The target was a secreted protein, or possibly one domain of it, and its site was a largely helical surface bordered by a C-terminal loop.

Target sequence: MRIITWAKEQCAVFLLLRALRLQKRANDWHWAANSHAHRVGLLGNEISAHRYHLTRQCAKSRRRAYALGAEATATETKAHNFISKHKLKGFN

Starting 77-residue minibinder: MDAEIRRAYRAFLRAVKSAPSGADLFDYFEKFRRALRKNGAFSSTENRKAFRSGLRAALTRLRNHADFIRLRARLAA

Folding the sequences together gives this model.
Amino acid sequence: MRIITWAKEQCAVFLLLRALRLQKRANDWHWAANSHAHRVGLLGNEISAHRYHLTRQCAKSRRRAYALGAEATATETKAHNFISKHKLKGFN
Amino acid sequence: MDAEIRRAYRAFLRAVKSAPSGADLFDYFEKFRRALRKNGAFSSTENRKAFRSGLRAALTRLRNHADFIRLRARLAA
Repeated sequence: MRIITWAKEQCAVFLLLRALRLQKRANDWHWAANSHAHRVGLLGNEISAHRYHLTRQCAKSRRRAYALGAEATATETKAHNFISKHKLKGFN
Repeated sequence: MDAEIRRAYRAFLRAVKSAPSGADLFDYFEKFRRALRKNGAFSSTENRKAFRSGLRAALTRLRNHADFIRLRARLAA
């Protein structure tokens, strides 16, 4: 049935789009972490509350990025399993 | 396929192939998806296949770009 197949195809598109959005958010947090790391580099070996704060913000941003990337990968796997289960064409 | 859809589709395909920043790629993809929904063009099997294949390619490019972003930070540090 064209309508039923169309609905299943839209579900697969939704999952892949969700994975794309999650990976984009992960990349944005990687850039945020890079910004903090750059600022730490500008302070050199200075021991200060400001340097400590930036170091913590970098680590926090990087952890968020990795978590979102892992969720993106899990969501992509879910999409592939759904595509395989329903034998959907045009996703390879 | 209507001219608006064709323009959005080709821009998205160029973005996938040219490997721009992840933000640019996502924006082109959303524009194409919205044009398809607005005009009901998701009924075309060929357009759905091209869109979905490009979507998978875009996801791979974003994942690889994440690795590039991390490497750049190490080289800058």

The binder's second and third helices lay across a hydrophobic patch formed by target V13, L16, L17 and L20, flanked by charged and polar residues. All structures and binding outcomes were computed, and none was measured. Each variant was built on the best design so far, the baseline, and compared with it.

## Variant 1

Substituting E to L at position 30, L to R at 55, L to V at 59 and A to Q at 66 gave far looser predicted binding. Binder L55 and L59 had covered the hydrophobic patch, and E30 had paired with target R21. The variant could not be placed reliably. Burying arginine in the patch was a plausible cause, but was not tested alone.

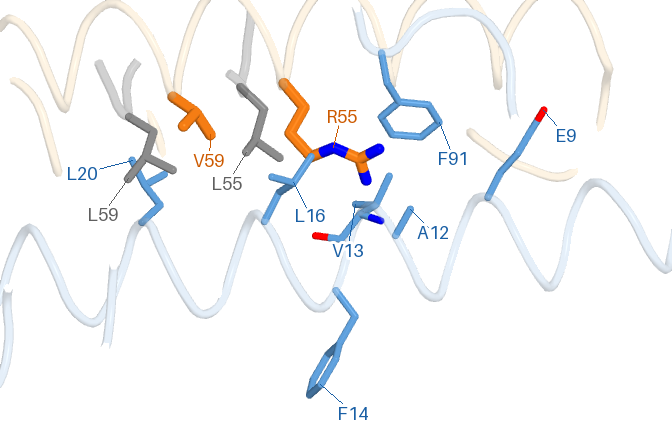
L to R at position 55 and L to V at 59, overlaid on the earlier pose near target V13, L16 and L20, with old side chains gray, new ones orange and target residues blue. Throughout, dashed lines are the polar contacts of just the one model drawn; the description keeps to bonds found in a majority of the models.

## Variant 2

For R to F at position 48, predicted affinity stayed about flat. A salt bridge to target E9 gave way to packing against E9, Q10 and V13, apparently an even trade. The starting design remained the baseline.

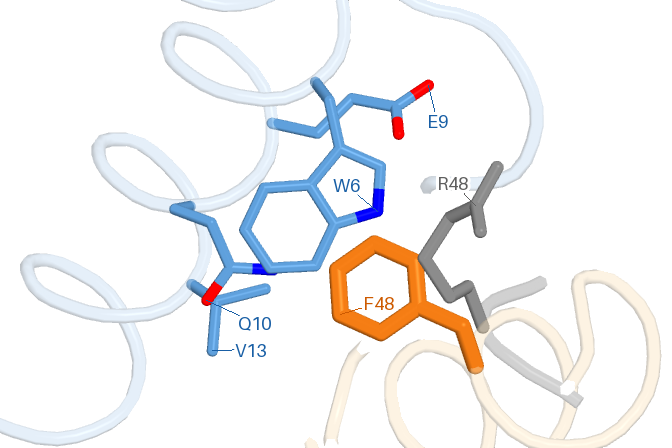
R to F at position 48, with target W6, E9, Q10 and V13.

## Variant 3

With L to T at position 59 and R to N at 63, the modelled binder seemed to hold the target far less strongly. Binder L59 had rested against target A19, L20, Q23 and E76, while R63 formed a salt bridge with E76. No dependable pose emerged. Losing hydrophobic surface, positive charge or both could have been responsible.

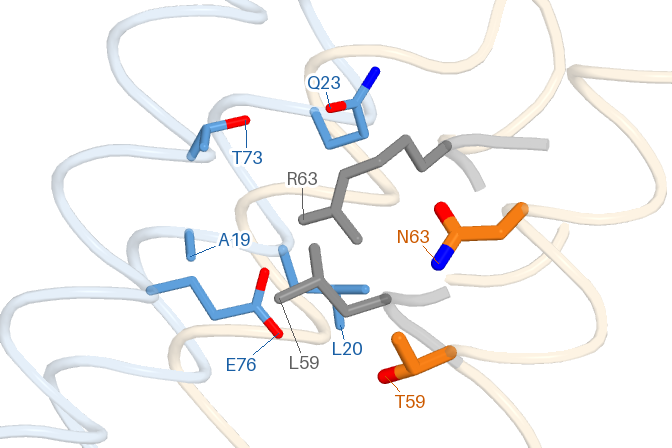
L to T at position 59 and R to N at 63, overlaid on the earlier pose near target A19, L20 and E76.

## Variant 4

Predicted affinity after A to G at position 73 stood above the baseline's. Alanine had only grazed target N34 and R62, and glycine grazed N34. Elsewhere, binder L55 gained target L20, while R48 lost its bridge to target E9 and R52 its contact with target V13. Glycine may have let the third helix settle differently, though its own contacts did not explain the gain. The substitution was kept.

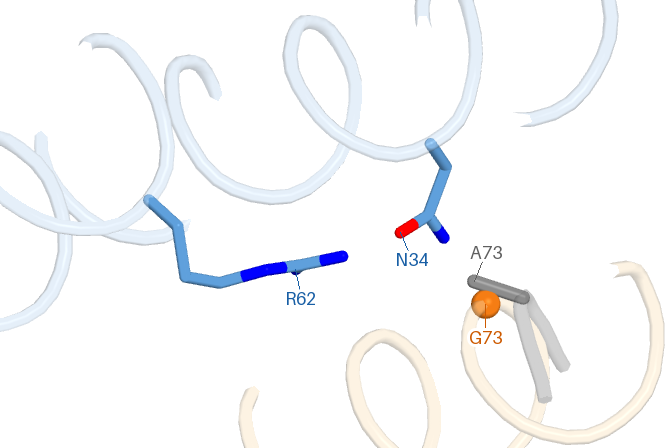
A to G at position 73, with target N34 and R62.

## Variant 5

Combining A to S at position 23, R to I at 56, L to M at 62 and R to L at 74 gave tighter predicted binding, and all were carried forward. Position 56 exchanged a hydrogen bond to the backbone of target N92 for nonpolar contact with L16 and F91. Binder M62 preserved leucine's contacts, S23 lay at the margin and L74 had no steady partner.

Binder R52 also regained target V13 and bonded to the G90 backbone, while binder E30 and R72 lost their hold on target R21 and W31, respectively. Better hydrophobic coverage may have helped, but no single substitution could be credited.

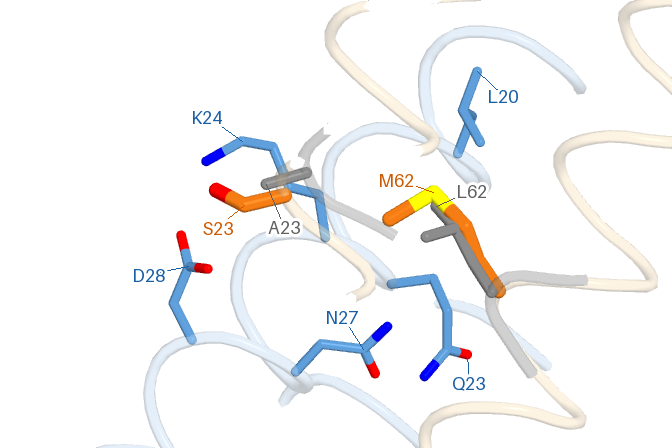
L to M at position 62 and A to S at 23, with target L20, Q23, K24, N27 and D28.

## Variant 6

For G to Y at position 22 with R to E at 72, predicted affinity went sharply down. Glycine had merely brushed target N27, whereas tyrosine met K24, N27, D28 and W31 and hydrogen-bonded to D28. Position 72 stayed peripheral. The added contacts did not explain the loss, which may have reflected crowding or the charge reversal.

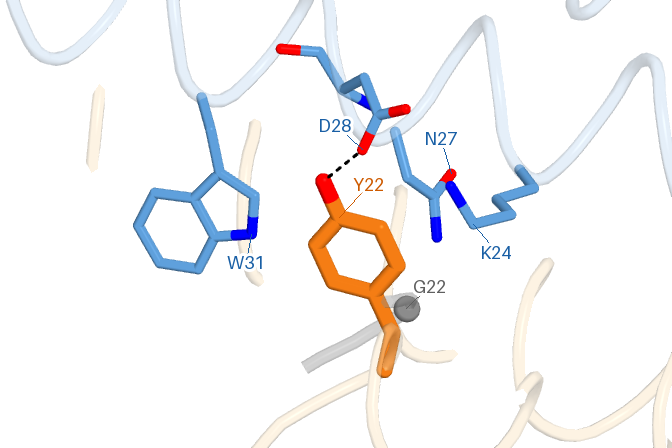
G to Y at position 22, with target K24, N27, D28 and W31.

## Variant 7

The variant with R to H at position 52, L to M at 59, M to I at 62 and R to N at 63 was predicted to bind far less strongly. Its placement was uncertain. Binder R52 and R63 had formed salt bridges with target E9 and E76, while L59 and M62 flanked target L20. Shorter, largely neutral replacements probably could not sustain those bridges, although altered hydrophobic shape may also have mattered.

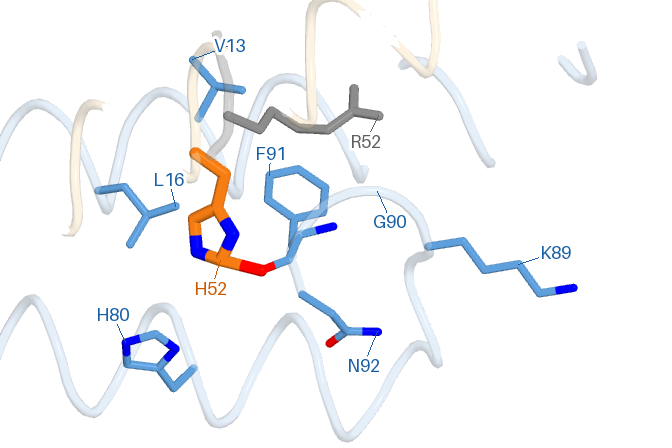
R to H at position 52, with target V13, K89, G90 and F91.

## Variant 8

Computed affinity after G to S at position 22 and S to Q at 53 exceeded the baseline's, and both were kept. Serine turned a glancing contact with target N27 into packing and a hydrogen bond, whereas position 53 still only skimmed target G90 and N92. A small hydroxyl suits an amide partner, making serine the likelier contributor, though it was not isolated.

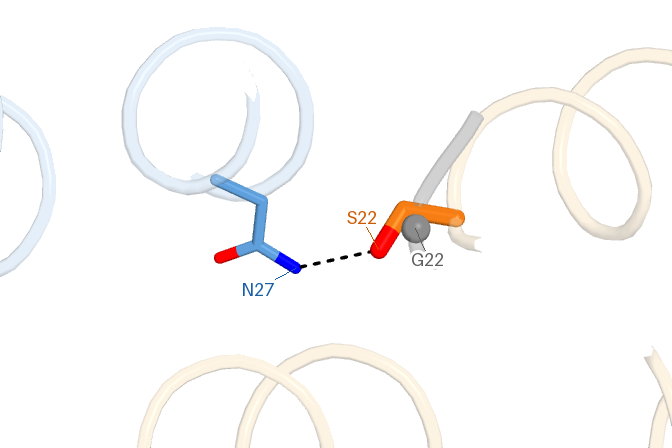
G to S at position 22, with target N27.

## Variant 9

Substituting H to I at position 65 and I to L at 69 tightened predicted binding and set a new baseline. Position 65 remained marginal. Binder L69 kept contact with target N27 and H30 and the backbone hydrogen bond to N34, but left W31. Farther away, binder R48 reached target W6 and binder A58 reached target L20, suggesting a subtle reseating of the helix.

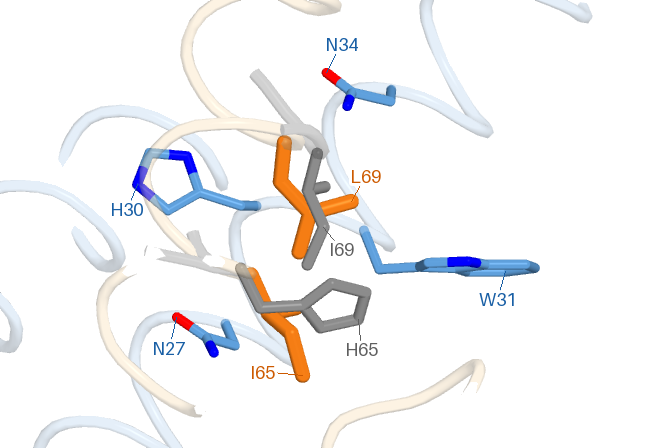
I to L at position 69 and H to I at 65, with target N27, H30, W31 and N34.

## Variant 10

For K to Q at position 49 with L to P at 75, predicted affinity was essentially flat, and neither was kept. Position 49 brushed target G90 either way, and 75 had no persistent partner. Proline disrupts helices, but was perhaps tolerated so near the chain's end.

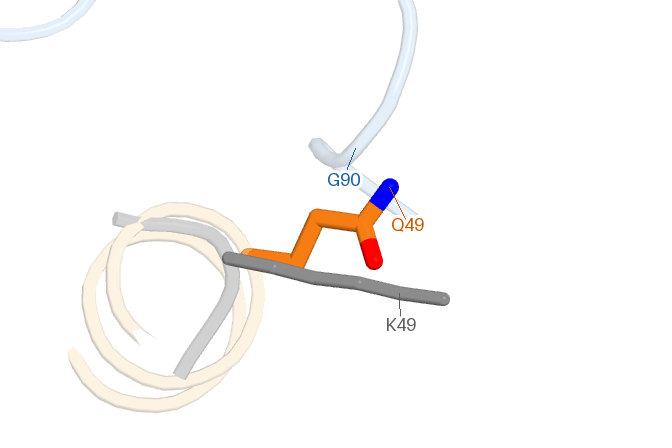
K to Q at position 49, with target G90.

## Variant 11

With R to G at position 72, the modelled binder seemed to hold about as strongly as the baseline, which was retained. Both residues only grazed target N34, suggesting that the long side chain contributed little. Binder R48 lost contact with target W6 at no evident cost.

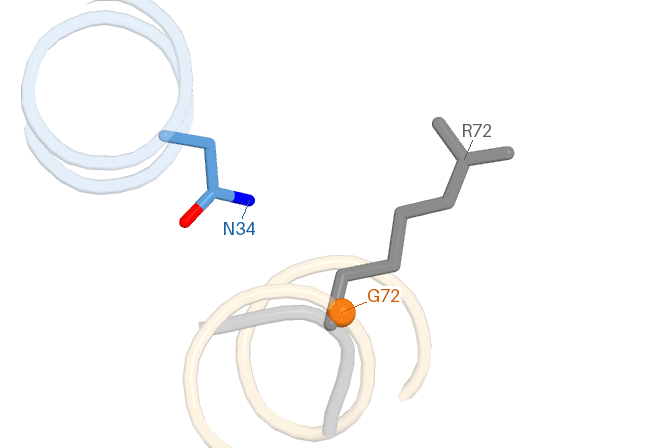
R to G at position 72, with target N34.

## Variant 12

Predicted affinity after A to E at position 66 stood roughly level with the baseline's. Alanine had scarcely reached target Q23 and N27, whereas glutamate hydrogen-bonded to Q23 and H30. The cost of stripping water from a carboxylate, or binder A58's lost contact with target L20, may have offset those bonds. Alanine stayed.

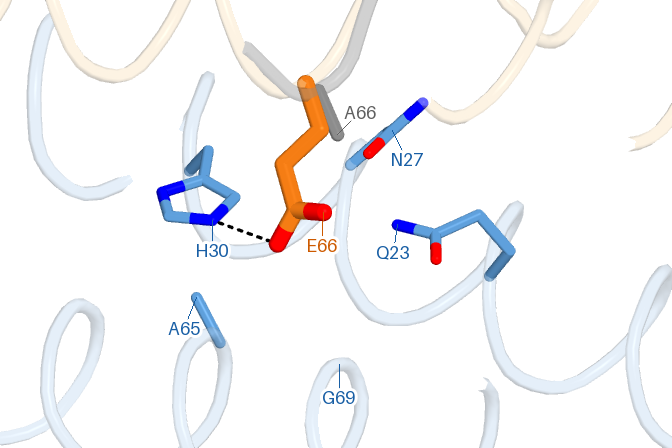
A to E at position 66, with target Q23, N27 and H30.

## Variant 13

Combining R to Q at position 48, L to V at 55, I to W at 65 and R to W at 72 gave far looser predicted binding. None of the new residues held a steady contact, and binder F26 and R52 lost target L20 and G90, respectively. Binder L55 had spanned target V13, L16, L17 and L20, so the shorter, less helix-friendly valine was a reasonable suspect, as were the bulky tryptophans.

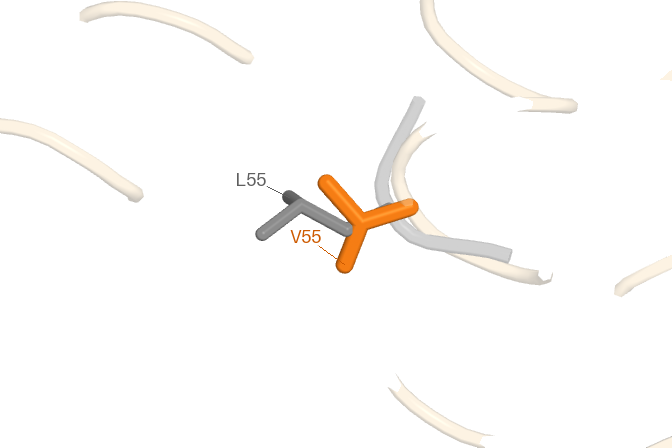
L to V at position 55, with the old binder overlaid on the new pose and no target residue drawn.

## Variant 14

For I to F at position 65, predicted affinity hardly moved, and isoleucine stayed. Either side chain only skimmed target N27, apparently leaving a ring little to grip. Binder L69 gained target W31, while binder R52 lost its packing against target G90.

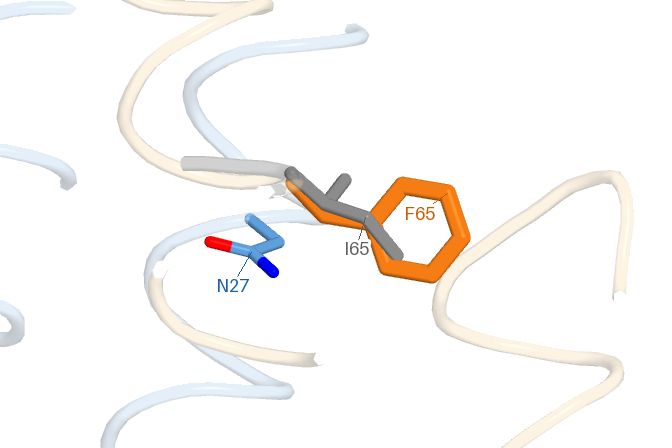
I to F at position 65, with target N27.

## Variant 15

The variant with R to V at position 52 and G to A at 73 was predicted to bind far less strongly. Arginine had paired with target E9, lain against V13, G90 and F91, and bonded to the G90 backbone. Valine retained only F91. That loss probably mattered, but the second substitution also undid the favorable change of variant 4.

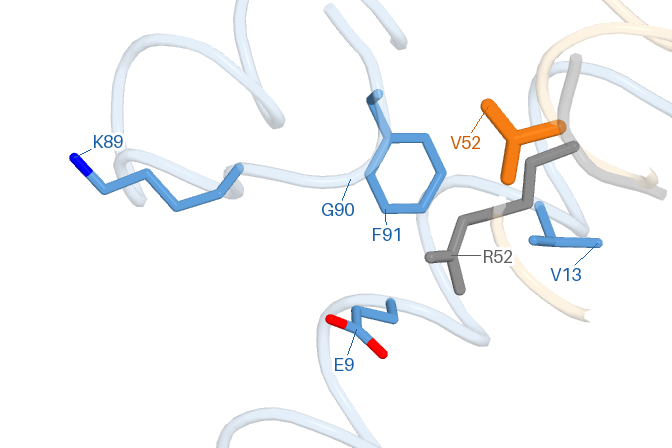
R to V at position 52, with target E9, V13, G90 and F91.

## Variant 16

Computed affinity after S to D at position 22 stood far below the baseline's. Aspartate kept a hydrogen bond to target N27 and added one to W31, but brought negative charge close to target D28. Repulsion probably outweighed the extra bond.

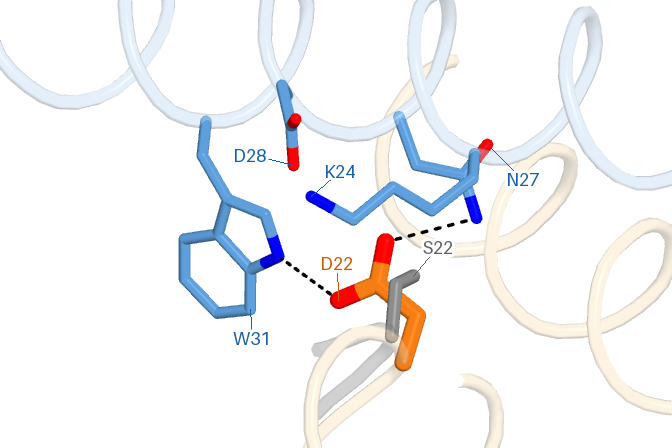
S to D at position 22, with target K24, N27, D28 and W31.

## Variant 17

Substituting K to Q at position 49 and A to Q at 77 left predicted binding much as it was, and neither was adopted. Binder Q49 settled against target G90, and the previously free terminal position brushed target A37 and C58. These modest gains may have been balanced by binder R52 losing target V13 and its bond to G90.

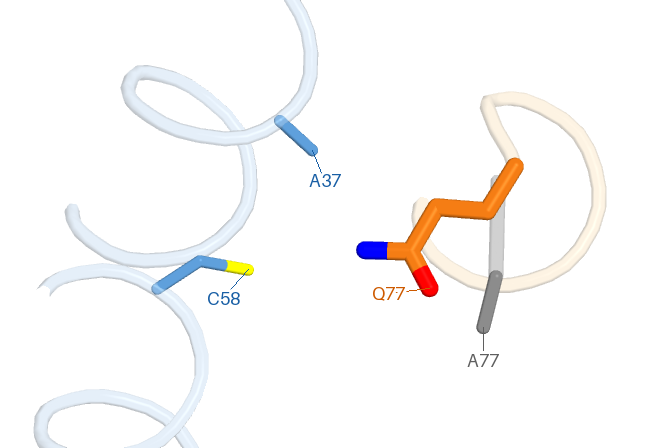
A to Q at position 77, with target A37 and C58.

## Variant 18

For F to Y at position 42 with L to Y at 69, predicted affinity went down. Position 42, in a binder loop, lost its faint contact with target W6. Binder Y69 kept leucine's partners and added target W31, so the contacts offered no clear explanation.

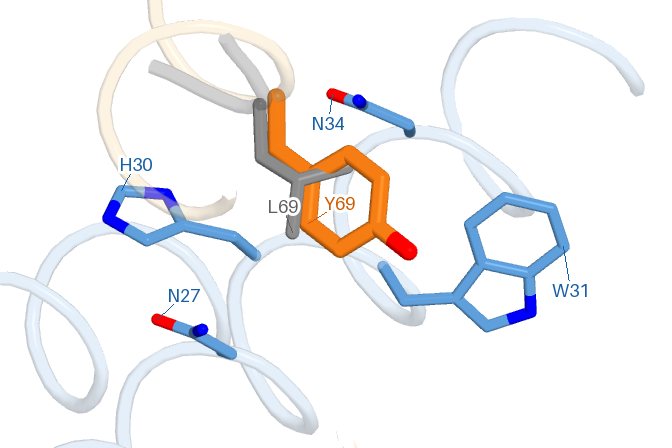
L to Y at position 69, with target N27, H30, W31 and N34.

## The resulting design

The best design was variant 9, with predicted binding far better than at the start. It carried S22, S23, Q53, I56, M62, I65, L69, G73 and L74, accumulated through variants 4, 5, 8 and 9.

Final sequence: MDAEIRRAYRAFLRAVKSAPSSSDLFDYFEKFRRALRKNGAFSSTENRKAFRQGLIAALTRMRNIADFLRLRGLLAA

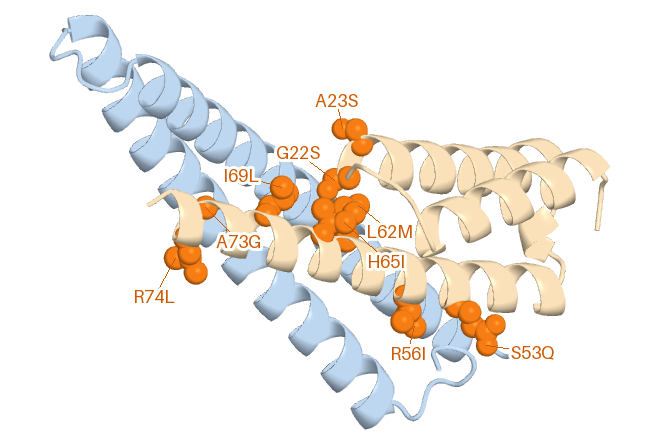
The whole final complex, with the target pale blue, the binder pale orange and side chains that differ from the start as orange spheres.

The predictions favored a hydrophobic center, with binder F26, F29, L55, L59 and M62 gathered around target L20, and I56 against target F91. Arginines flanked it: binder R52 linked target E9 to the C-terminal loop, and binder R63 paired with target E76. Toward one end, the preferred design had a small, neutral hydrogen-bonding residue at 22 facing target N27, leucine at 69 and arginine at 70 beside target H30, and glycine at 73.

The predictions disfavored negative charge at position 22, next to target D28. They also disfavored variants carrying tyrosine at 22 or 69, or replacing binder R52, L55, L59 or R63, although those substitutions always came with others. Extra contacts at positions 48, 66 and 77 brought no predicted gain.